Client: The binder, a nanobody, covers a surface made of a helix, the strand that follows it and the loop between them. The target is a Dabb family protein from Cytophagales, and the sequence may be one domain of it.
Target: MKSRRKFLNRLILALPLSYLPFVGTAQLKAKSRMIHQVFFWLNDDTSFEEFKAATKKLGSIGSVKEFKMGTPAPTEARDVVDSSYDLALNMVFDSLEDQNAYQVDPIHLKFIEQHADKWKEVKVYDFVLE
Starting nanobody: QVQLVETGGGLVQAGGSLRLSCATSGFTFGYHTMGWYRQAPGKERELVASIIFSILTKYADSVKGRFTISRDNAKNTISLEMNSLKPDDTAVYYCNIRSFARPYESNWGQGTQVTVSS

The two are predicted to dock like this:
């Protein structure tokens, strides 16, 4: 099975998922749509336009259902609003398996190989849609 | 606190093999870049091999096909298998971990000497 992560890869409808440690939603959880949000703080010497163009290619990866890019919105400053990042990504996946496939996709690996020294920080939030 | 300890260095004849090991502790094993660097006397430290995301490996051209980097998450170790060693491979070898999230945060081991005699 390709989807061997948290095991028993309940990502396949034919798999018996009854021994998952959780609610009877383990198979649904494996099929649950999720959001992968990425926030980059770039090095001072990184070209924003070049980095944005390189990052945009990640949206062509087949397992990515939706791909959006953005910059900090000009909302009012508030303690809960972190506007200090340079570039944000919002990616939708139909399942955890699709996110895992994204992670090992040659396009993603090449992006990391070529550009991972171009940020001083990256932060990721992965969440399952309810 | 991140701690790195290299072992497995020593003296070996040209054409021989060595396996270096790096014991790691004090961090969450995961999406770090891990690697081996080397420094010969009077020269700059250079990348030998790295592993990113536990998947993507990179090698210096001078070691491709001879050296293999690997990672064992269960034992918290990073290894470098070195085959067909040459006198030019003589150096102190250092293990390195750098944060993927903040790549300019990195930690180094104390190094292990590899000496390849002709």
């Amino acid at each position: 099975m390709k989807s061997r992560r948290k095991f028993l890869n309940r990502l396949i409808l034919a798999l018996p998922l009854s021994y998952l440690p959780f609610v009877g939603t383990a198979q649904l959880k494996a099929k649950s749509r999720m959001i992968h949000q990425v926030f980059f703080w770039l090095n001072d010497d990184t070209s924003f336009e070049e980095f944005k163009a390189a990052t945009k290619k990640l949206g062509s990866i087949g397992s990515v259902k939706e791909f959006k890019m953005g910059t900090p919105a000009p909302t009012e400053a508030r303690d809960v609003v972190d506007s200090s990042y340079d570039l944000a990504l919002n990616m939708v996946f139909d399942s955890l398996e699709d996110q895992n496939a994204y992670q090992v996709d040659p396009i993603h690996l090449k992006f990391i190989e070529q550009h991972a020294d171009k940020w001083k920080e990256v932060k990721v939030y992965d969440f399952v849609l309810e | 606190q991140v701690q790195l300890v290299e072992t497995g260095g020593g003296l070996v004849q040209a054409g021989g093999s060595l396996r270096l090991s790096c014991a790691t502790s004090g961090f969450t094993f995961g999406y770090h870049t891990m690697g081996w660097y080397r420094q010969a006397p009077g020269k700059e430290r250079e990348l030998v091999a790295s592993i990113i995301f536990s998947i993507l490996t990179k090698y210096a051209d001078s070691v491709k096909g001879r050296f293999t980097i690997s990672r064992d998450n269960a034992k918290n170790t990073i290894s470098l298998e070195m085959n067909s060693l040459k006198p030019d491979d003589t150096a102190v070898y250092y293990c390195n971990i750098r944060s993927f999230a903040r790549p300019y945060e990195s930690n180094w081991g104390q190094g292990t000497q590899v000496t390849v005699s002709s």

Consultant: Residues are numbered sequentially along each chain. Structures and binding effects alike are computed, not measured, and either could be wrong. In the starting model, the binder's CDR2 residues I52, F53, I55 and L56 lie against the target's helix around L109, I112 and E113. CDR3 covers the target's W119 loop and the strand from K120 to V122, where the binder's R102 forms a salt bridge with the target's E121.

Client: Take P103 in CDR3 first. It rests against the target's W119 and K120. What happens with the substitution P103R, which swaps a compact, uncharged residue for a long, positive one?

Consultant: The candidate is a much poorer predicted binder, so the starting design remains the running best. R103 can't be placed with confidence, so no new contact can be read from the model. One likely problem is charge, since arginine arrives beside K120, which is also positive.

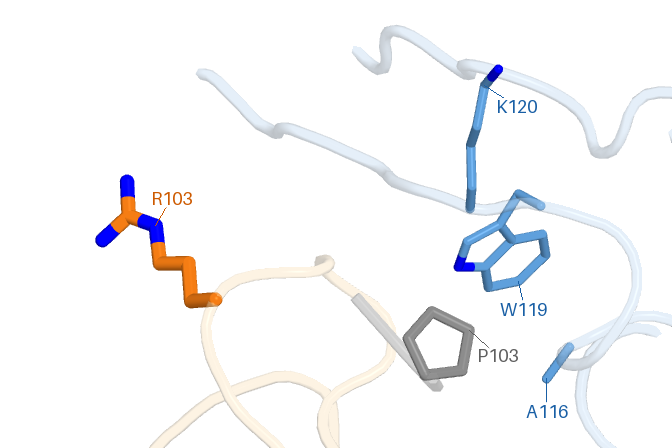
P103R laid onto the starting design's pose, with the old side chain in gray, the new one in orange and the target's A116, W119 and K120 in blue. Throughout, dashed lines are the polar contacts of just the one model drawn; the text follows the consensus of the predictions, so the two can differ.

Client: Next is F100, also in CDR3. Its ring touches the target's I112, W119 and V122, and its backbone hydrogen-bonds to W119. How does F100Q fare, with a polar side chain replacing the aromatic one?

Consultant: The calculation sees no real difference, and the starting design stays the running best. Q100 loses all three side-chain contacts but keeps the backbone hydrogen bond to W119, while the binder's I52 gains a contact with E113. That surviving backbone bond may be part of why so little changes.

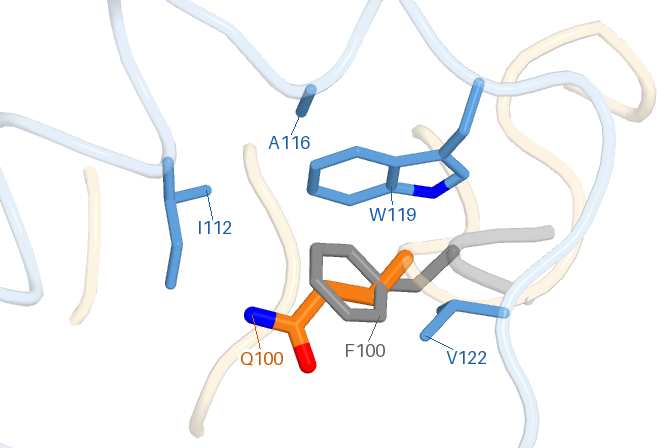
F100Q, with the target's I112, A116, W119 and V122.

Client: And F100M at the same position, which keeps a greasy side chain but drops the ring?

Consultant: This candidate is also roughly level with the running best, which doesn't change. M100 still touches I112 and keeps the backbone hydrogen bond to W119, but its side chain no longer reaches W119 or V122. The binder's F53 picks up L109. As with glutamine, the backbone bond persists, which may help explain the small effect.

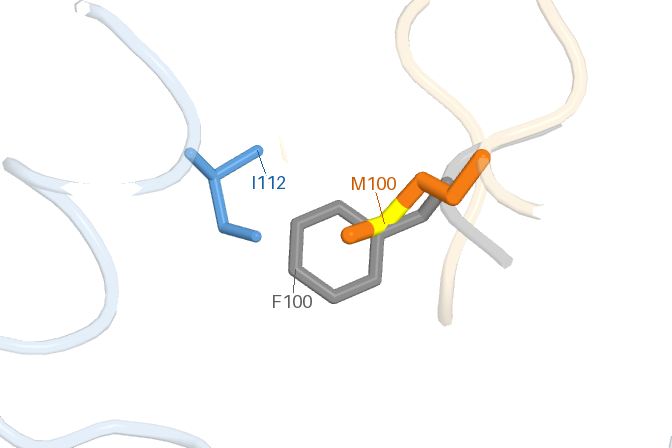
F100M, with the old binder laid onto the new pose and the target's I112.

Client: T33 sits in CDR1 and has no steady contact with the target. Does T33I, a change from a small polar residue to a larger greasy one, matter?

Consultant: It is favored by the calculation, and T33I is carried forward in the new running best. I33 has no steady target contact either. The modelled changes are at the binder's Y104, which gives up its hydrogen bonds to N43 and to the backbone of D117 and leans on K120 instead. Those contacts don't explain the gain.

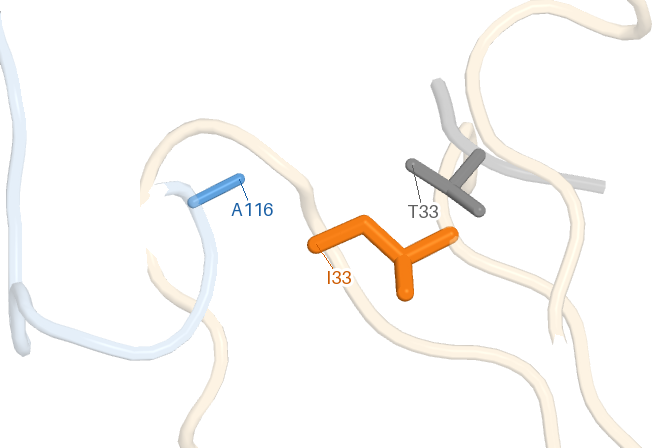
T33I, with the target's A116.

Client: Now two substitutions together, Y31D + L56Y, on the design with T33I. Y31, in CDR1, has no steady target contact. L56, in CDR2, touches the target's L109 and I112. One change brings in a negative charge, the other an aromatic ring with a hydroxyl.

Consultant: The pair is expected to be a stronger binder, so both join T33I in the running best. The whole pose shifts. Y56 now lies against L109, K110 and E113, while D31 still touches nothing steadily. Elsewhere on the binder, I33 reaches I112, I52 reaches E113 and F53 reaches L109, but F100 loses W119 and V122, and Y104 loses K120. Tyrosine's larger side chain may help it span that stretch of helix, but the two substitutions came together, so neither can be given the credit.

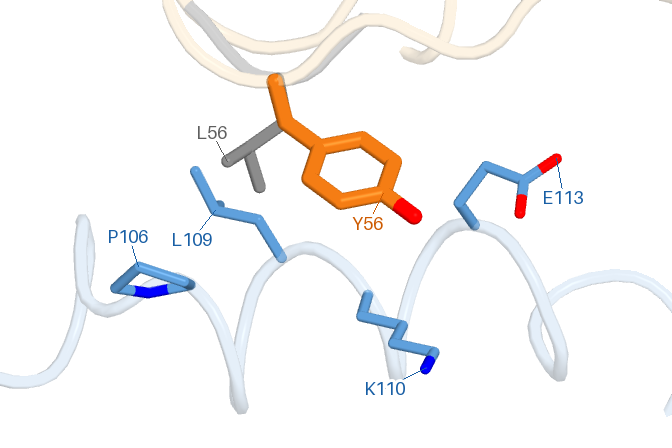
L56Y, from the candidate Y31D + L56Y, with the old binder laid onto the new pose and the target's P106, L109, K110 and E113.

Client: R98 is at the start of CDR3 and only grazes the target's D117. What does R98N do, trading a long positive side chain for a shorter neutral one?

Consultant: The predicted effect is strongly negative, and the running best is unchanged. N98 has no reliably modelled position. Losing a positive charge near the negative D117 is a plausible part of the cause, but the original contact is so slight that it can't account for the whole drop.

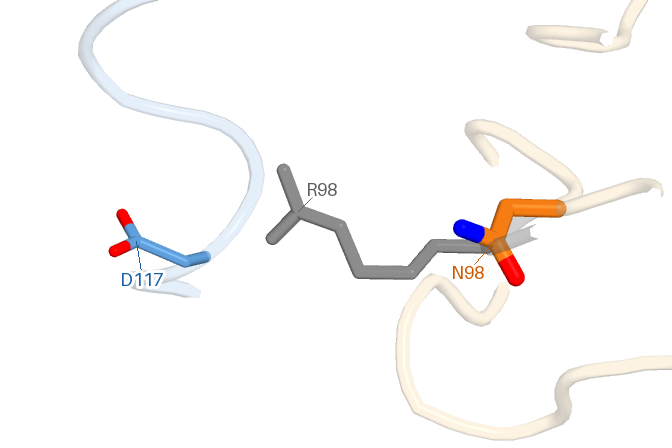
R98N, with the target's D117.

Client: F53, in CDR2, now touches the target's L109. F53Y keeps the ring and adds a hydroxyl. Does that help or hurt?

Consultant: The candidate is a better predicted binder, and F53Y is carried forward alongside T33I, Y31D and L56Y. Y53 keeps its contact with L109 and gains a hydrogen bond to Q103. The likely reason is that tyrosine retains the greasy ring while its polar hydroxyl suits a polar neighbor.

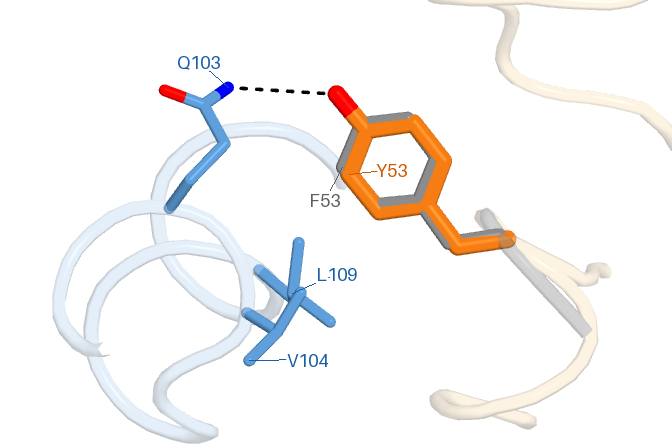
F53Y, with the target's Q103, V104 and L109.

Client: The same exchange can be tried in CDR1, as F29Y. F29 has no steady contact with the target.

Consultant: Here the calculation finds little to choose between the candidate and the running best, which stays in place. Y29 doesn't contact the target steadily either, so the added hydroxyl has no evident partner there.

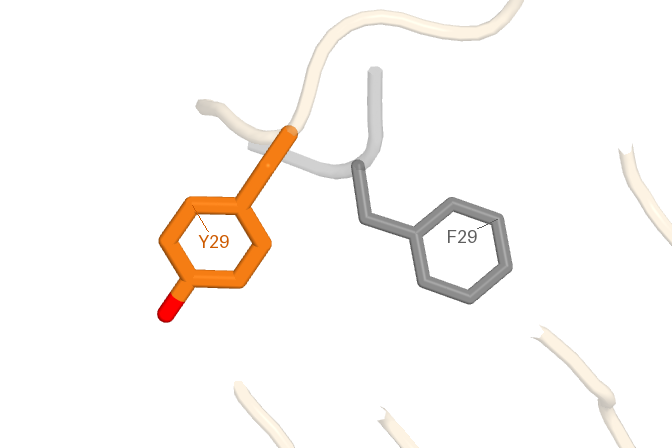
F29Y, with no target residue close enough to be drawn.

Client: The pose has shifted since P103R was first considered. P103 now touches the target's A116 and W119. Does the same substitution behave differently on this running best?

Consultant: No, P103R is again strongly disfavored by the calculation, and proline stays. This time R103 can be placed, and its backbone pairs with the backbone of K120 through a hydrogen bond. Its side chain makes no steady contact, though, and the binder's Y104 loses its hydrogen bond to N43 and its contacts with N43 and D117. The like charges of R103 and K120 remain a reasonable suspect.

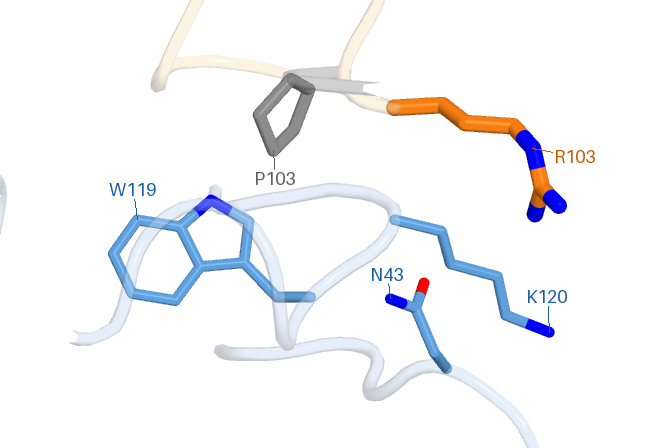
P103R on the later design, with the old binder laid onto the new pose and the target's N43, W119 and K120.

Client: Y56 arrived as part of a pair. It touches the target's L109, K110 and E113. What does Y56I show, with a smaller, purely greasy side chain there?

Consultant: It is expected to be a far weaker binder, so Y56 is retained. I56 still touches L109 and E113 and adds I112, but it loses K110. The pose moves again: the binder's F100 regains W119, while I33 loses I112 and I52 loses both L109 and E113. Isoleucine lacks tyrosine's ring and hydroxyl, which probably matters beside a helix face that mixes greasy and charged residues. This supports tyrosine over isoleucine at 56, though it doesn't compare tyrosine with the original leucine.

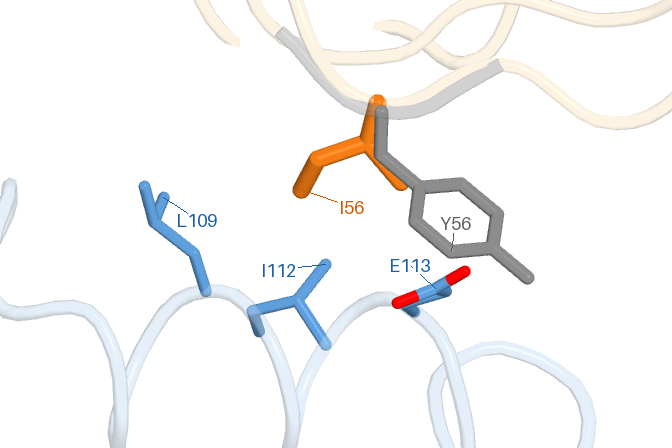
Y56I, with the old binder laid onto the new pose and the target's L109, I112 and E113.

Client: Consider F100I + P103R. In the running best, F100 touches the target's I112 and its backbone hydrogen-bonds to W119, while P103 rests on A116 and W119.

Consultant: The pair is a much poorer predicted binder, and neither substitution is kept. I100 preserves both of the contacts F100 had. R103 touches N43 and K120, its side chain hydrogen-bonds to the backbone of D117, and its backbone pairs with that of K120. Meanwhile the binder's Y104 trades its N43 contacts for K120, and I52 loses L109. P103R alone does badly on this same background, so it may account for much of the loss, but the share due to F100I is unknown.

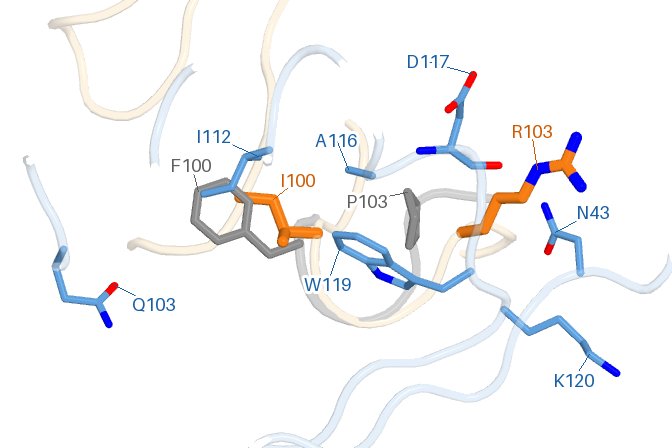
F100I + P103R, with the target's N43, Q103, I112, A116, D117, W119 and K120.

Client: Back to position 53, where Y53 touches L109 and hydrogen-bonds to Q103. Y53N is still polar, but smaller and without a ring.

Consultant: The predicted effect is negative, and Y53 stays. N53 makes no steady contact with the target, so both of tyrosine's interactions vanish, and the neighboring I52 loses L109 as well. The shorter side chain probably can't do what the tyrosine did.

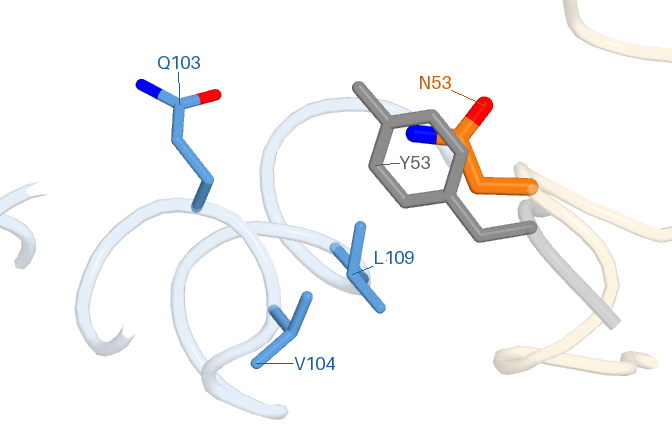
Y53N, with the target's Q103, V104 and L109.

Client: I52 lies in the middle of CDR2 and touches the target's L109, I112 and E113. How much does I52V matter, given that valine is only slightly smaller?

Consultant: Enough to make it a poorer predicted binder, so isoleucine is kept. V52 retains E113 but loses L109 and I112. The binder's S50 gains a hydrogen bond to E113, which evidently doesn't compensate in the calculation. Valine's smaller size is the likely reason the greasy contacts disappear.

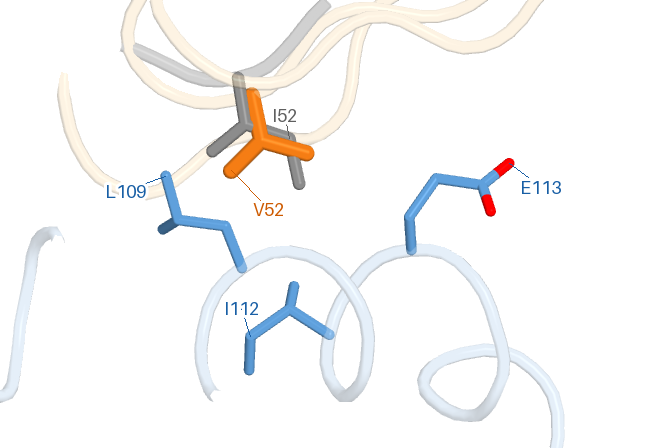
I52V, with the target's L109, I112 and E113.

Client: F100V brings a small greasy side chain to position 100, where F100 touches I112 and its backbone bonds to W119.

Consultant: This one is disfavored by the calculation, and F100 remains. V100 keeps the backbone hydrogen bond but no longer touches I112, and the binder's I52 loses L109. Valine is probably too short to fill phenylalanine's place. Still, F100Q lost the I112 contact at little predicted cost in the starting design, so the contact alone doesn't settle the matter.

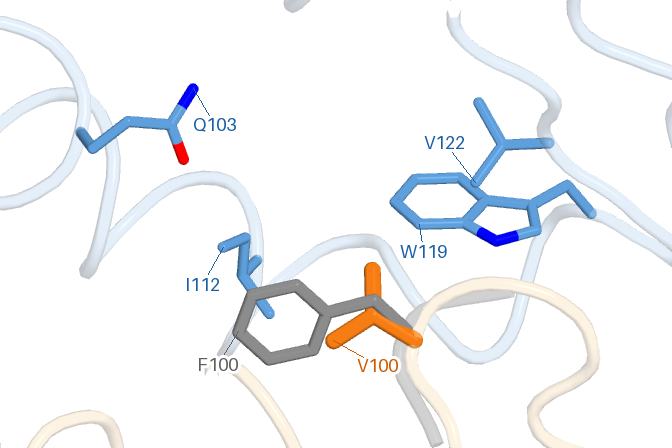
F100V, with the target's Q103, I112, W119 and V122.

Client: What about H32Y + P103R? H32, in CDR1, has no steady target contact, and P103 touches A116 and W119.

Consultant: The candidate is expected to bind far more weakly, and the running best stands. Y32 makes no steady contact. R103 touches N43 and K120, hydrogen-bonds through its side chain to the backbone of D117 and pairs backbone to backbone with K120, while the binder's Y104 loses its contacts with N43 and D117. P103R alone is similarly disfavored, so the pair says little about H32Y. Arginine's new contacts apparently don't offset the loss of proline.

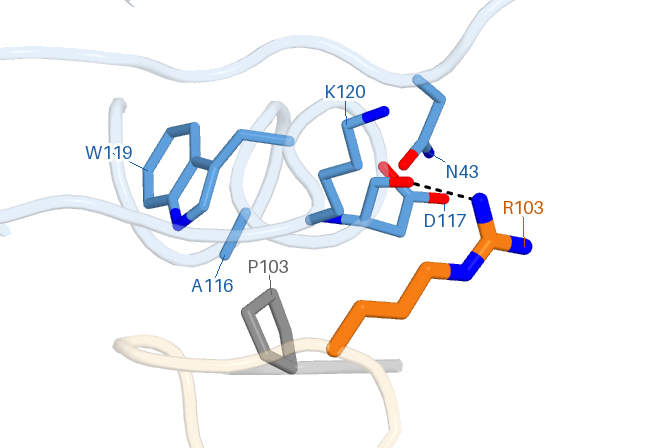
P103R, from the candidate H32Y + P103R, with the target's N43, A116, D117, W119 and K120.

Client: S50, at the start of CDR2, just brushes the target's E113. Could S50Y make more of that spot with a larger side chain?

Consultant: It is a much poorer predicted binder, and serine is kept. Y50 has no dependable position in the model, so there are no new contacts to interpret. Tyrosine is far bulkier than serine, and crowding is a plausible cause, though an unconfirmed one.

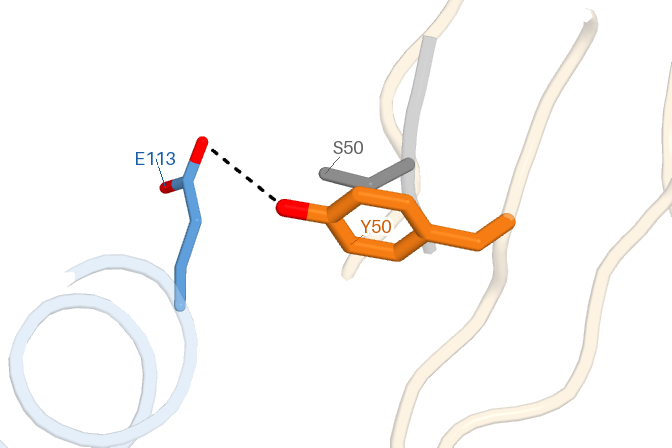
S50Y, with the target's E113.

Client: I52L tests shape more than size, since leucine and isoleucine have the same number of atoms. I52 touches L109, I112 and E113.

Consultant: The predicted effect is strongly negative, so I52 stays. L52 keeps only I112. The damage spreads through the binder, as I33 loses I112 and I55 loses V104 and L109. Leucine is just as greasy but branches differently, so the shape of the side chain probably matters here.

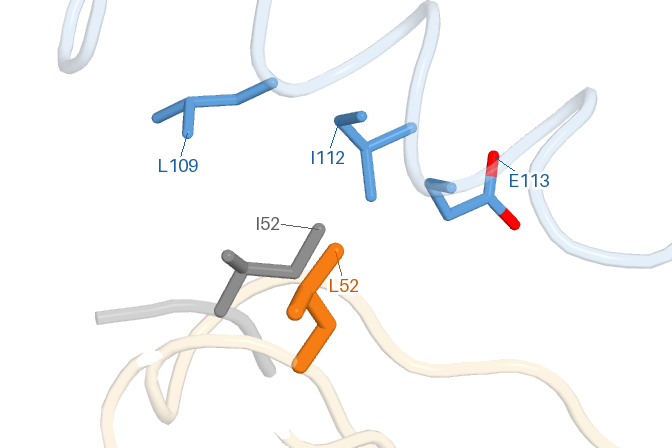
I52L, with the target's L109, I112 and E113.

Client: Which design is the overall best, and what does it carry?

Consultant: It is the starting design with T33I, Y31D, L56Y and F53Y, and it is a far better predicted binder than the start. Its interface is modelled with moderate confidence.
Final nanobody: QVQLVETGGGLVQAGGSLRLSCATSGFTFGDHIMGWYRQAPGKERELVASIIYSIYTKYADSVKGRFTISRDNAKNTISLEMNSLKPDDTAVYYCNIRSFARPYESNWGQGTQVTVSS

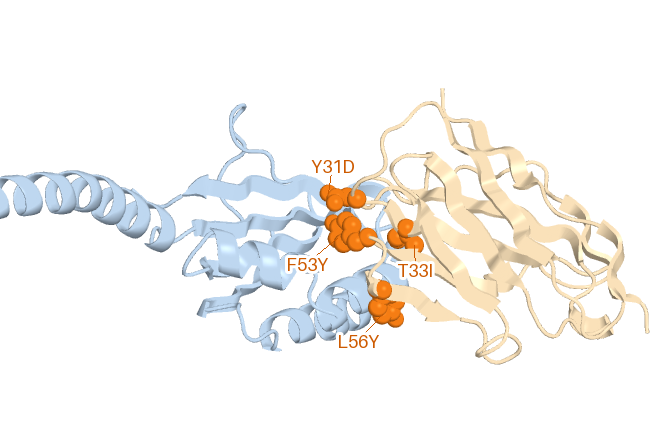
The whole final complex, with the target in pale blue, the binder in pale orange, and the side chains that differ from the start, D31, I33, Y53 and Y56, as orange spheres.

Client: So what does this target want from a binder?

Consultant: For the helix, the predictions favor a CDR2 that mixes greasy and polar character. Position 52 wants isoleucine against L109, I112 and E113, as both valine and leucine are disfavored. Position 53 wants tyrosine, which pairs a ring on L109 with a hydrogen bond to Q103; phenylalanine is predicted to be weaker, and asparagine loses both contacts. Tyrosine also suits position 56, along L109, K110 and E113, and isoleucine there is strongly disfavored. Its advantage over leucine is less certain, because L56Y came with Y31D. Position 50 should stay small, judging by the one large residue tried. K58, which was never varied, forms a salt bridge with E113 in the final model.

In CDR1, isoleucine at 33 is favored, and it touches I112 in the final model, though not when first introduced. The value of D31 on its own is unknown.

In CDR3, the clearest warning is to keep arginine out of position 103, beside K120. It is strongly disfavored every time, alone or in a pair, while proline rests well on A116 and W119. Position 100 is more tolerant: glutamine and methionine change little in the starting design, but valine is disfavored in the later one, so phenylalanine is the safer choice. R98 is worth keeping near D117, even though its contact is slight. R102, also never varied, answers the negative E121 with a positive charge. Overall, the predictions favor well-fitted greasy and aromatic side chains along the helix, positive charge only where the target is negative, and no added bulk where the fit is already close.